Designing a minibinder against an actinomycete metal-dependent hydrolase

The target was a metal-dependent hydrolase from unclassified Actinomycetes, possibly a single domain of it: MSSQQPPKIEIRRSKRRRRTVSAYRDGETVVILMPASTPRSQEQEIVDEMVQRLDRTDPRQKPSDEALLERAQFLASKYLQTTLDPFSIRWVTNQQSRWGSCTPADRSIRISHRLQPMPQFVVDYVVLHELAHLLVPDHSADFKGLMDRYPQSVRAQGYLEGWAAAKG

The starting binder had 78 residues: QRRRREVRRAIEEFLRRLRNGGGFPTFDDFLDEFGIDEDEVLDILEDDAARNSNEFQEDIDFLLFIIARRRRRRRRRR

In silico complex, binder last:
């Protein structure tokens, strides 16, 4: 028989927080961040609310298209030496045979959710690959030249091949 | 200083989540979650020890890129 224990609660107050309260899990501890100005009489009620929200599926724990966009903009600047704006990028769940895709005509990119448990250098490789299609639509020598700027390209390719082989 | 160590730990946690791929927050979500601001993050990132000791300089470059981009947007809106 397993026994259940309530999570350990760690409260952190910050003067720089104006209004927001946040919570996340760190191992078996729930860390709650709140404004320093939060009345102590409200503290327990807020803690209970945040724990309850964390037990539900919290959208902030799911991959974010906005975060993916931030990363993509960085990769374009660093490795393709351009902003590429405007473009769109999002996570998708309906790609089974590809890790990513790009539709250059409307400048949209889709990245397979299957990459989410993988190391960032692998995700970056796939994102960069699709970003490069905004500049060179085929897999020509020019495209290969763009991808060679990313020093972890070969490592990422090997990871994806190994990951696919392990899944069988 | 205690505040600086707190900010450094927050940055390390953000980068740890980033390295593990999807599920990472936006930079705004990160600042809000830890109750810090971008100037505090920039101050730590400019620390020579932090810049010299990081395992992946790309992570530092990413945070610097985000901060610079945010500052450019604020200047255009004024």
């Amino acid at each position: 028989m397993s026994s259940q224990q309530p999570p350990k609660i760690e409260i952190r107050r910050s003067k720089r927080r104006r209004r927001t309260v946040s919570a996340y899990r760190d191992g078996e501890t729930v860390v709650i961040l709140m404004p320093a100005s939060t009345p102590r009489s409200q503290e327990q009620e807020i803690v209970d609310e945040m724990v309850q929200r964390l037990d539900r599926t919290d959208p902030r724990q799911k991959p974010s298209d906005e975060a993916l966009l931030e990363r993509a903009q960085f990769l374009a600047s660093k490795y393709l030496q351009t902003t590429l704006d405007p473009f769109s990028i999002r996570w998708v769940t309906n790609q089974q045979s590809r890790w990513g895709s790009c539709t250059p005509a409307d400048r949209s990119i889709r990245i397979s959710h299957r990459l989410q448990p993988m190391p960032q250098f692998v995700v970056d490789y796939v994102v960069l690959h699709e970003l490069a299609h905004l500049l060179v639509p085929d897999h020509s020598a020019d495209f290969k030249g763009l991808m060679d700027r990313y020093p972890q390209s070969v490592r990422a390719q090997g990871y994806l091949e190994g990951w696919a082989a392990a899944k069988g | 200083q205690r505040r600086r160590r707190e900010v450094r730990r927050a940055i390390e946690e953000f980068l740890r989540r980033l390295r593990n791929g999807g599920g990472f927050p936006t930079f705004d979500d990160f600042l809000d979650e830890f109750g810090i601001d971008e100037d505090e993050v920039l101050d730590i990132l400019e620390d020579d020890a932090a810049r010299n000791s990081n395992e992946f300089q790309e992570d530092i470059d990413f945070l610097l890129f985000i901060i610079a981009r945010r500052r450019r947007r604020r200047r255009r809106r004024r």

The site centred on a target helix bearing Glu66, Ala67, Glu70, Arg71, Gln73, Phe74, Ser77 and Lys78, with a neighbouring stretch from Gln116 to Asp124 and a region of strands and arginine-rich loop. The binder's fourth helix laid Phe62, Phe65 and Ile66 against that target helix, flanked by the charged Glu58, Asp61 and Arg69. Binder Thr26, in a loop, rested on target Glu66 and Ala67.

All structures and binding effects described here were predicted, and none was measured. Each mutant was made from the parent sequence, meaning the best design at that point, and compared with it. Substitutions always refer to the binder.

Mutant 1. Phe62Tyr with Phe65Ala made the binder far less likely to bind, by the model. In the parent, Phe62 lay against target Arg71 and Phe74, and Phe65 against Gln73, Phe74 and Ser77. The mutant had no reliable placement. Adding a hydroxyl to one ring and removing the other probably disrupted this greasy patch, though their shares could not be separated.

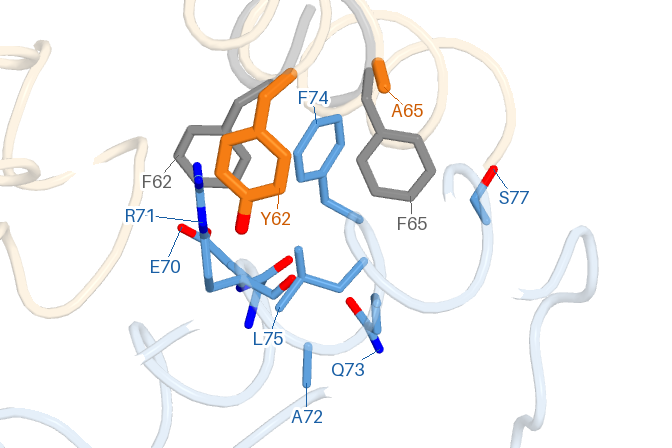
Phe62Tyr and Phe65Ala are laid onto the parent's pose near target Arg71, Gln73 and Phe74, with old side chains gray, new ones orange and target residues blue. Each close-up shows one of several predicted models, with close polar atoms joined by dashes; the description keeps to bonds found in a majority of the models.

Mutant 2. Thr26Tyr and Ile66His were together far inferior by the score. Thr26 had touched target Glu66 and Ala67, and Ile66 had leaned on Glu70, but no dependable complex now emerged. Either ring may have been a poor fit where a compact, branched side chain had sat.

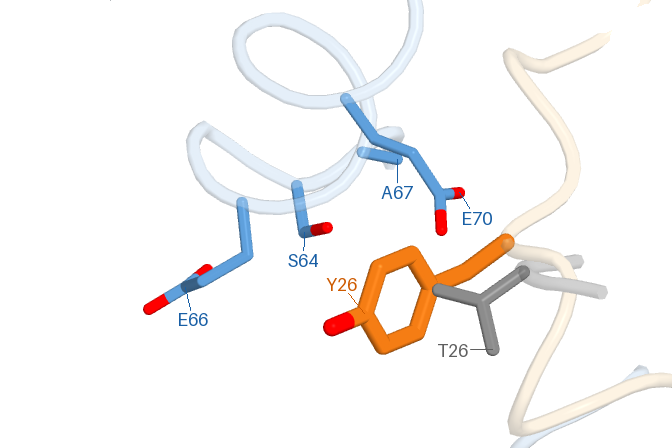
Thr26Tyr is shown with target Ser64, Glu66, Ala67 and Glu70.

Mutant 3. With Ile36His and Phe65Leu, the model judged binding far less likely and could not settle on a pose. Ile36 had made no lasting target contact, so suspicion fell on position 65. Leucine is hydrophobic but lacks the flat face that had covered target Gln73, Phe74 and Ser77.

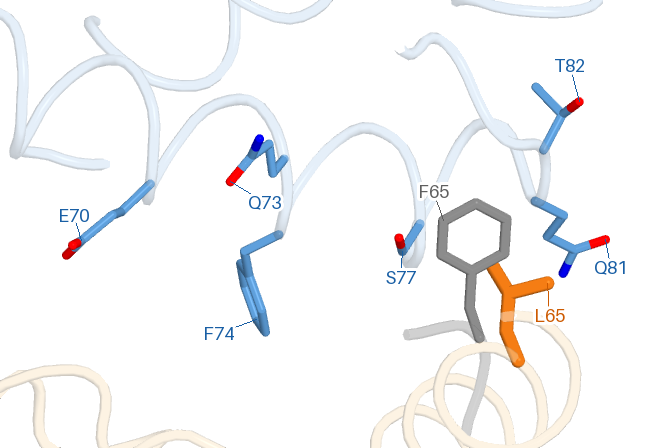
Phe65Leu is shown with target Gln73, Phe74 and Ser77.

Mutant 4. Arg17Gln plus Phe62Tyr was inferior by the score, and its placement was uncertain. Binder Arg17 had no steady partner on the target, whereas Phe62 had met Arg71 and Phe74. Burying a hydroxyl there may have been costly, although the lost charge could also have mattered.

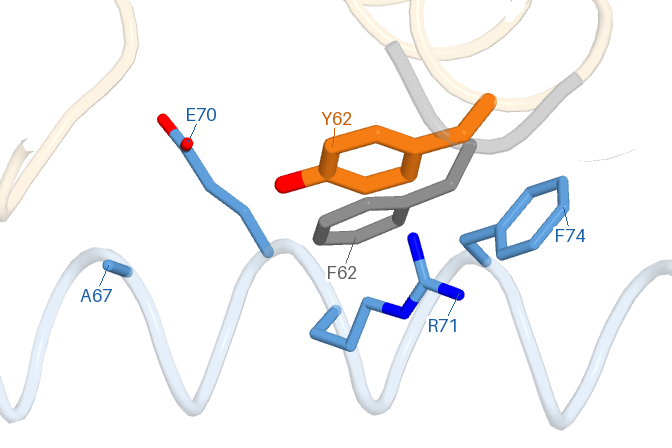
Phe62Tyr is shown with target Ala67, Glu70, Arg71 and Phe74.

Mutant 5. Combining Glu33Tyr and Phe62Gln left the binder far less likely to bind, by the model, with no trustworthy pose. Glu33 had not been in stable contact with the target. The likelier cause was a polar amide replacing the ring beside target Arg71 and Phe74.

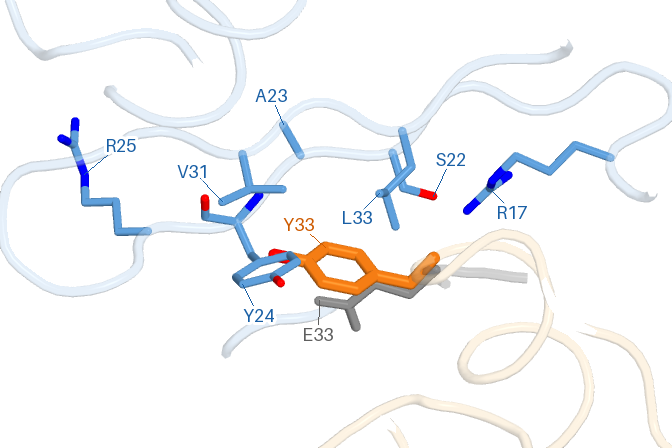
Glu33Tyr is laid onto the parent's pose near target Arg17, Ser22 and Tyr24.

Mutant 6. Phe62Ala, on its own, was far inferior by the score. The binder no longer docked convincingly, and this time one substitution was responsible. Alanine suits a helix well, so the loss probably came from the missing ring, which had covered target Phe74 and the side chain of Arg71.

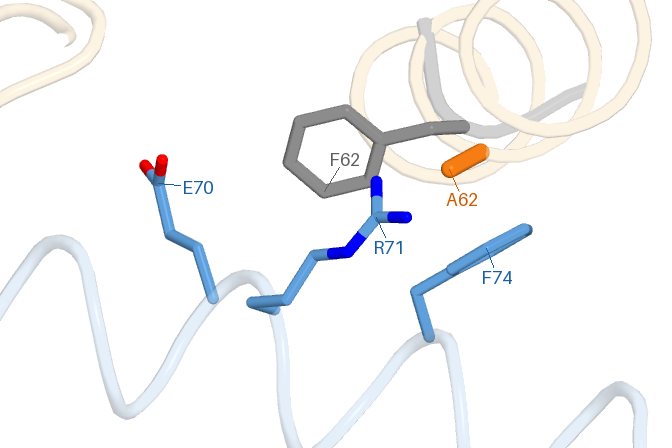
Phe62Ala is laid onto the parent's pose beside target Glu70, Arg71 and Phe74.

Mutant 7. Phe24Val was about as likely to bind as the parent sequence, by the model. The phenylalanine had only grazed target Ala67, and valine only grazed Ser64. Apparently the ring had contributed little, so little was lost. The parent was retained.

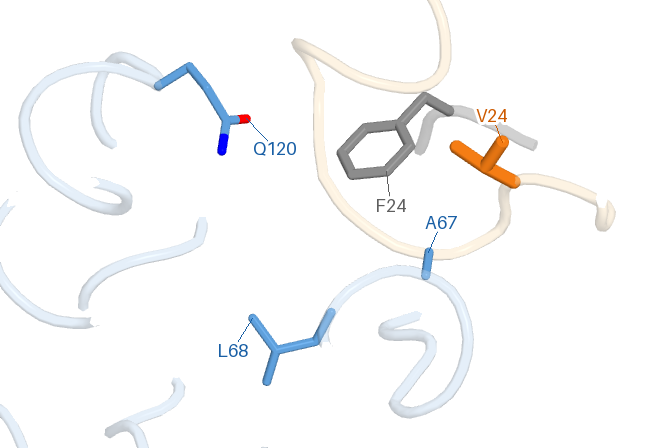
Phe24Val is shown with target Ala67, Leu68 and Gln120.

Mutant 8. Arg73Ser left the score essentially level. The binder's arginine had just brushed target Gln73, and serine made no lasting contact. This position seemed peripheral, and the substitution was not kept.

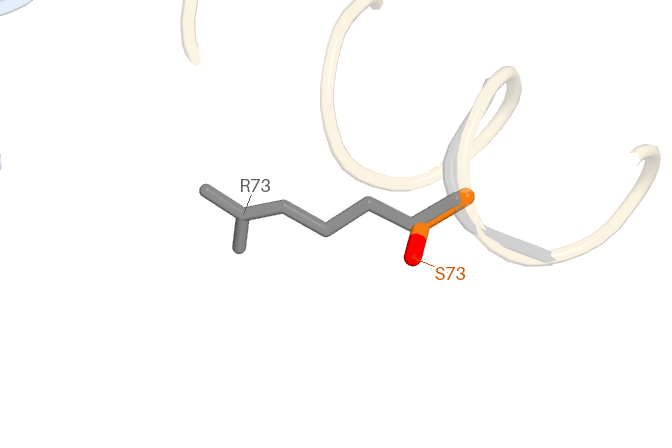
Arg73Ser is shown with the old binder laid onto the new pose and no target residue close enough to draw.

Mutant 9. The pairing of Thr26Ala and Phe62Val was far less likely to bind, by the model, and gave no credible pose. Threonine had rested on target Glu66 and Ala67, and phenylalanine on Arg71 and Phe74. Given mutant 6, losing the ring could have sufficed, leaving the effect of alanine at 26 unknown.

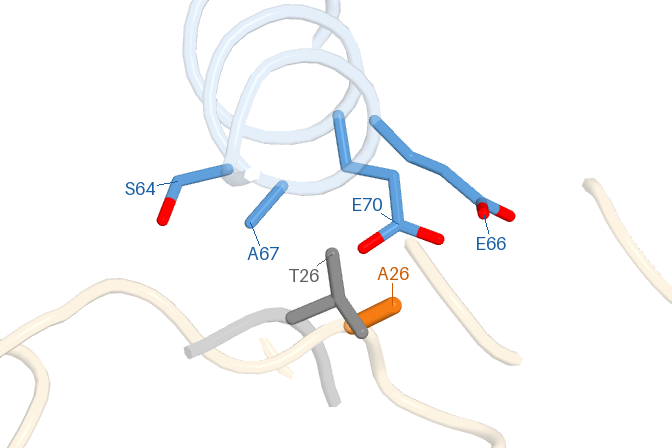
Thr26Ala is shown with target Ser64, Glu66, Ala67 and Glu70.

Mutant 10. Leu18Glu with Ile66Tyr proved inferior by the score, without a well-defined complex. Leu18 had lain against target Gln120, and Ile66 against Glu70. A charge at the first nonpolar contact or extra bulk at the second could each have explained the decline.

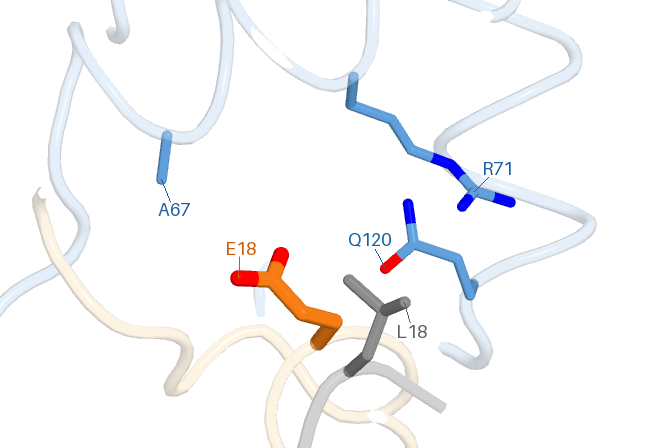
Leu18Glu is laid onto the parent's pose near target Ala67, Arg71 and Gln120.

Mutant 11. Glu40Gln was neither superior nor inferior by the score. Neither side chain held a steady target contact, which fitted the small effect of removing this charge. The pose did shift, for reasons the contacts did not reveal. The starting design remained the parent sequence.

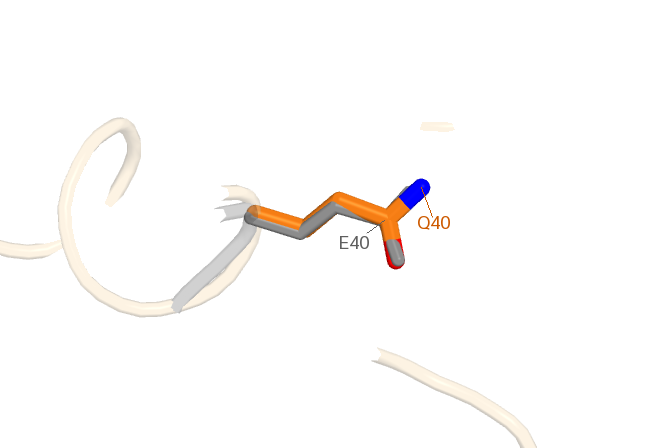
Glu40Gln is shown with the old binder laid onto the new pose and no target residue within drawing range.

Mutant 12. Phe24Tyr together with Ile66Val made the binder far more likely to bind, by the model. Where phenylalanine had merely skimmed target Ala67, tyrosine settled against both Pro63 and Ala67, and aromatic rings often pack well on proline. The smaller valine kept the contact with target Glu70. Elsewhere, binder Glu33 reached target Ser22, and binder Glu58 gained a salt bridge to Lys78. The binder may have seated more snugly, but neither substitution could be credited alone. Both entered the new parent sequence.

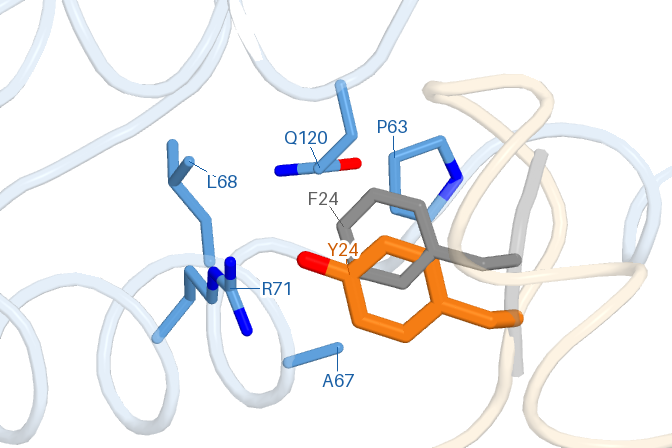
Phe24Tyr is shown with target Pro63, Ala67, Arg71 and Gln120.

Mutant 13. Leu18Trp and Phe27Arg were far inferior to this new parent by the score, and the pose became unreliable. Leu18 had touched target Gln120, while the backbone of Phe27 had hydrogen-bonded to Glu70. Arginine could offer the same backbone, so crowding by tryptophan or weakened packing within the binder seemed more plausible causes.

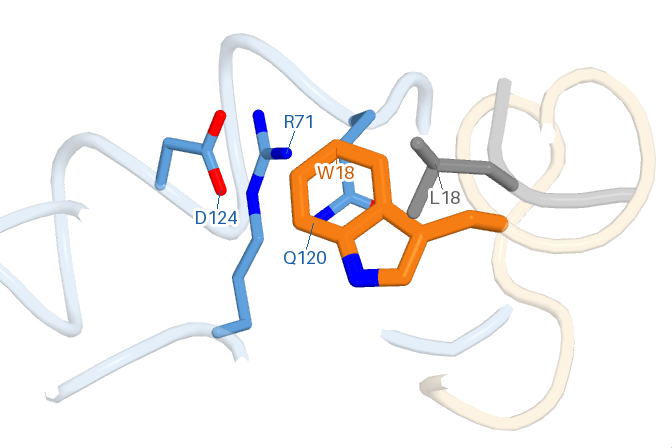
Leu18Trp is laid onto the parent's pose near target Arg71, Gln120 and Asp124.

Mutant 14. Phe34Tyr was less likely to bind, by the model. In the parent, Phe34 packed against the target's Tyr24 and Leu33, in the strand region. Tyrosine instead hydrogen-bonded to target Tyr24, as did binder Glu13. The new polar bonds apparently did not repay the lost hydrophobic packing.

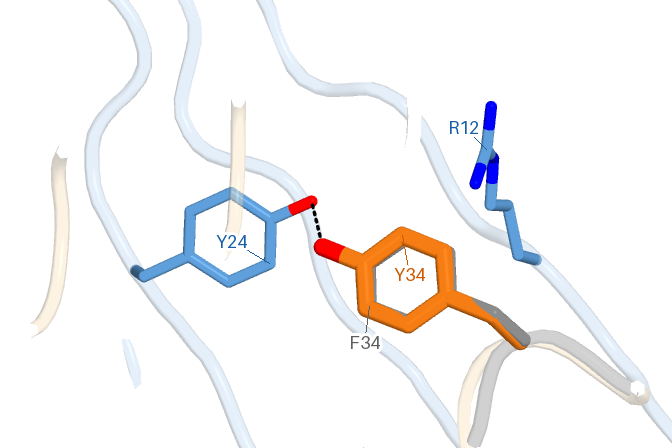
Phe34Tyr is shown near target Arg12 and Tyr24, with the old binder laid onto the new pose.

Mutant 15. The score found Tyr24Leu with Phe34Met far inferior. Leucine made only glancing contact with target Pro63, Ser64 and Ala67, and methionine lost hold of target Tyr24 and Leu33. The links from binder Glu33 to Ser22 and binder Glu58 to Lys78 also disappeared. Hydrophobicity alone seemed insufficient to replace the two rings, though either might have accounted for most of the loss.

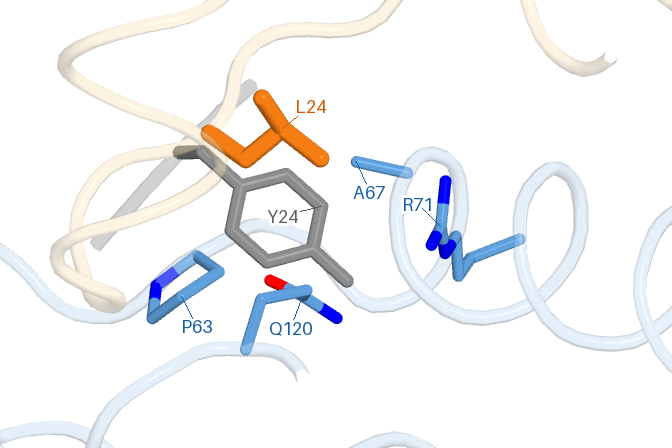
Tyr24Leu is shown with target Pro63, Ala67, Arg71 and Gln120.

Mutant 16. Thr26Trp plus Asp37Trp was far less likely to bind, by the model. Trp26 still met target Glu66 and Ala67, but position 37 gave up its salt bridge to target Arg16. Binder Tyr24 left Ala67, binder Glu33 left Ser22, and the backbone bond from Phe27 to Glu70 broke. A new salt bridge from binder Arg69 to target Glu70 did not compensate. The bulk at 26 may have pried the loop away, adding to the cost of the lost charge pair.

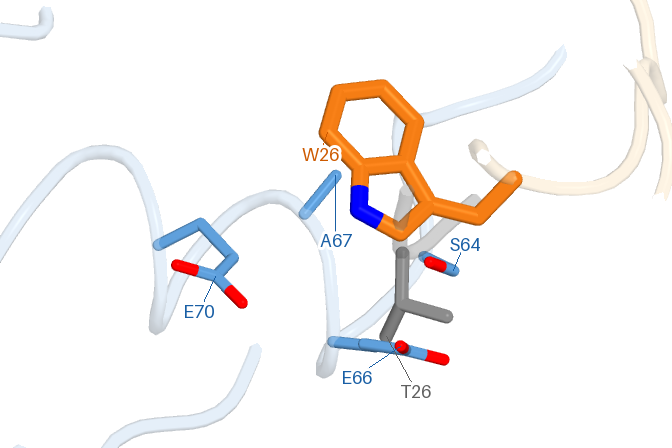
Thr26Trp is shown with target Ser64, Glu66, Ala67 and Glu70.

Mutant 17. Thr26Ser was superior by the score and became the parent sequence. Serine kept the contact with target Glu66 but not Ala67, and binder Gly21 gained a backbone-to-backbone hydrogen bond with target Met118. Binder Glu58 lost its hydrogen bond to Tyr79, and binder Asp61 its salt bridge to Lys78. Removing one methyl group may have let the loop settle enough to outweigh those losses.

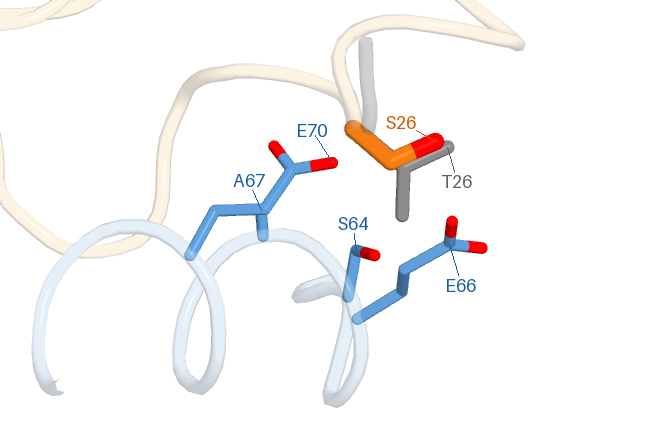
Thr26Ser is shown with target Ser64, Glu66, Ala67 and Glu70.

The best design overall carried Phe24Tyr, Thr26Ser and Ile66Val. It had a confidently predicted interface and was far more likely to bind than the start, by the model: QRRRREVRRAIEEFLRRLRNGGGYPSFDDFLDEFGIDEDEVLDILEDDAARNSNEFQEDIDFLLFVIARRRRRRRRRR

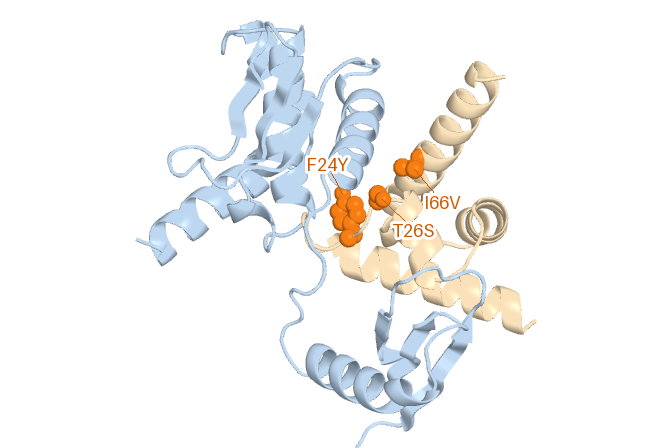
The final complex is shown with the target pale blue, the binder pale orange and side chains that differ from the start as orange spheres.

What did this target want? The predictions favored phenylalanines at binder positions 62 and 65, around target Phe74, with the most direct evidence at 62. They favored another at 34, against target Tyr24 and Leu33. Tyrosine at 24, beside target Ala67, and compact valine at 66, on Glu70, were favored as a pair, and position 26 did best with a small serine against target Glu66.

Around this packing, the final model placed binder Asp37 and Glu40 against target Arg16, binder Glu58 against Arg71 and Lys78, and binder Arg69 against Asp85. The backbone of binder residues 19, 21 and 22 bonded to target Gln120, Met118 and Gln116, respectively.

The predictions argued against removing the ring at 62 or adding a hydroxyl at 34. Less certainly, since these came only in pairs, they disfavored tyrosine at 62, smaller residues at 65, rings at 26 or 66, replacing Leu18 or Phe27, and losing the acid at 37.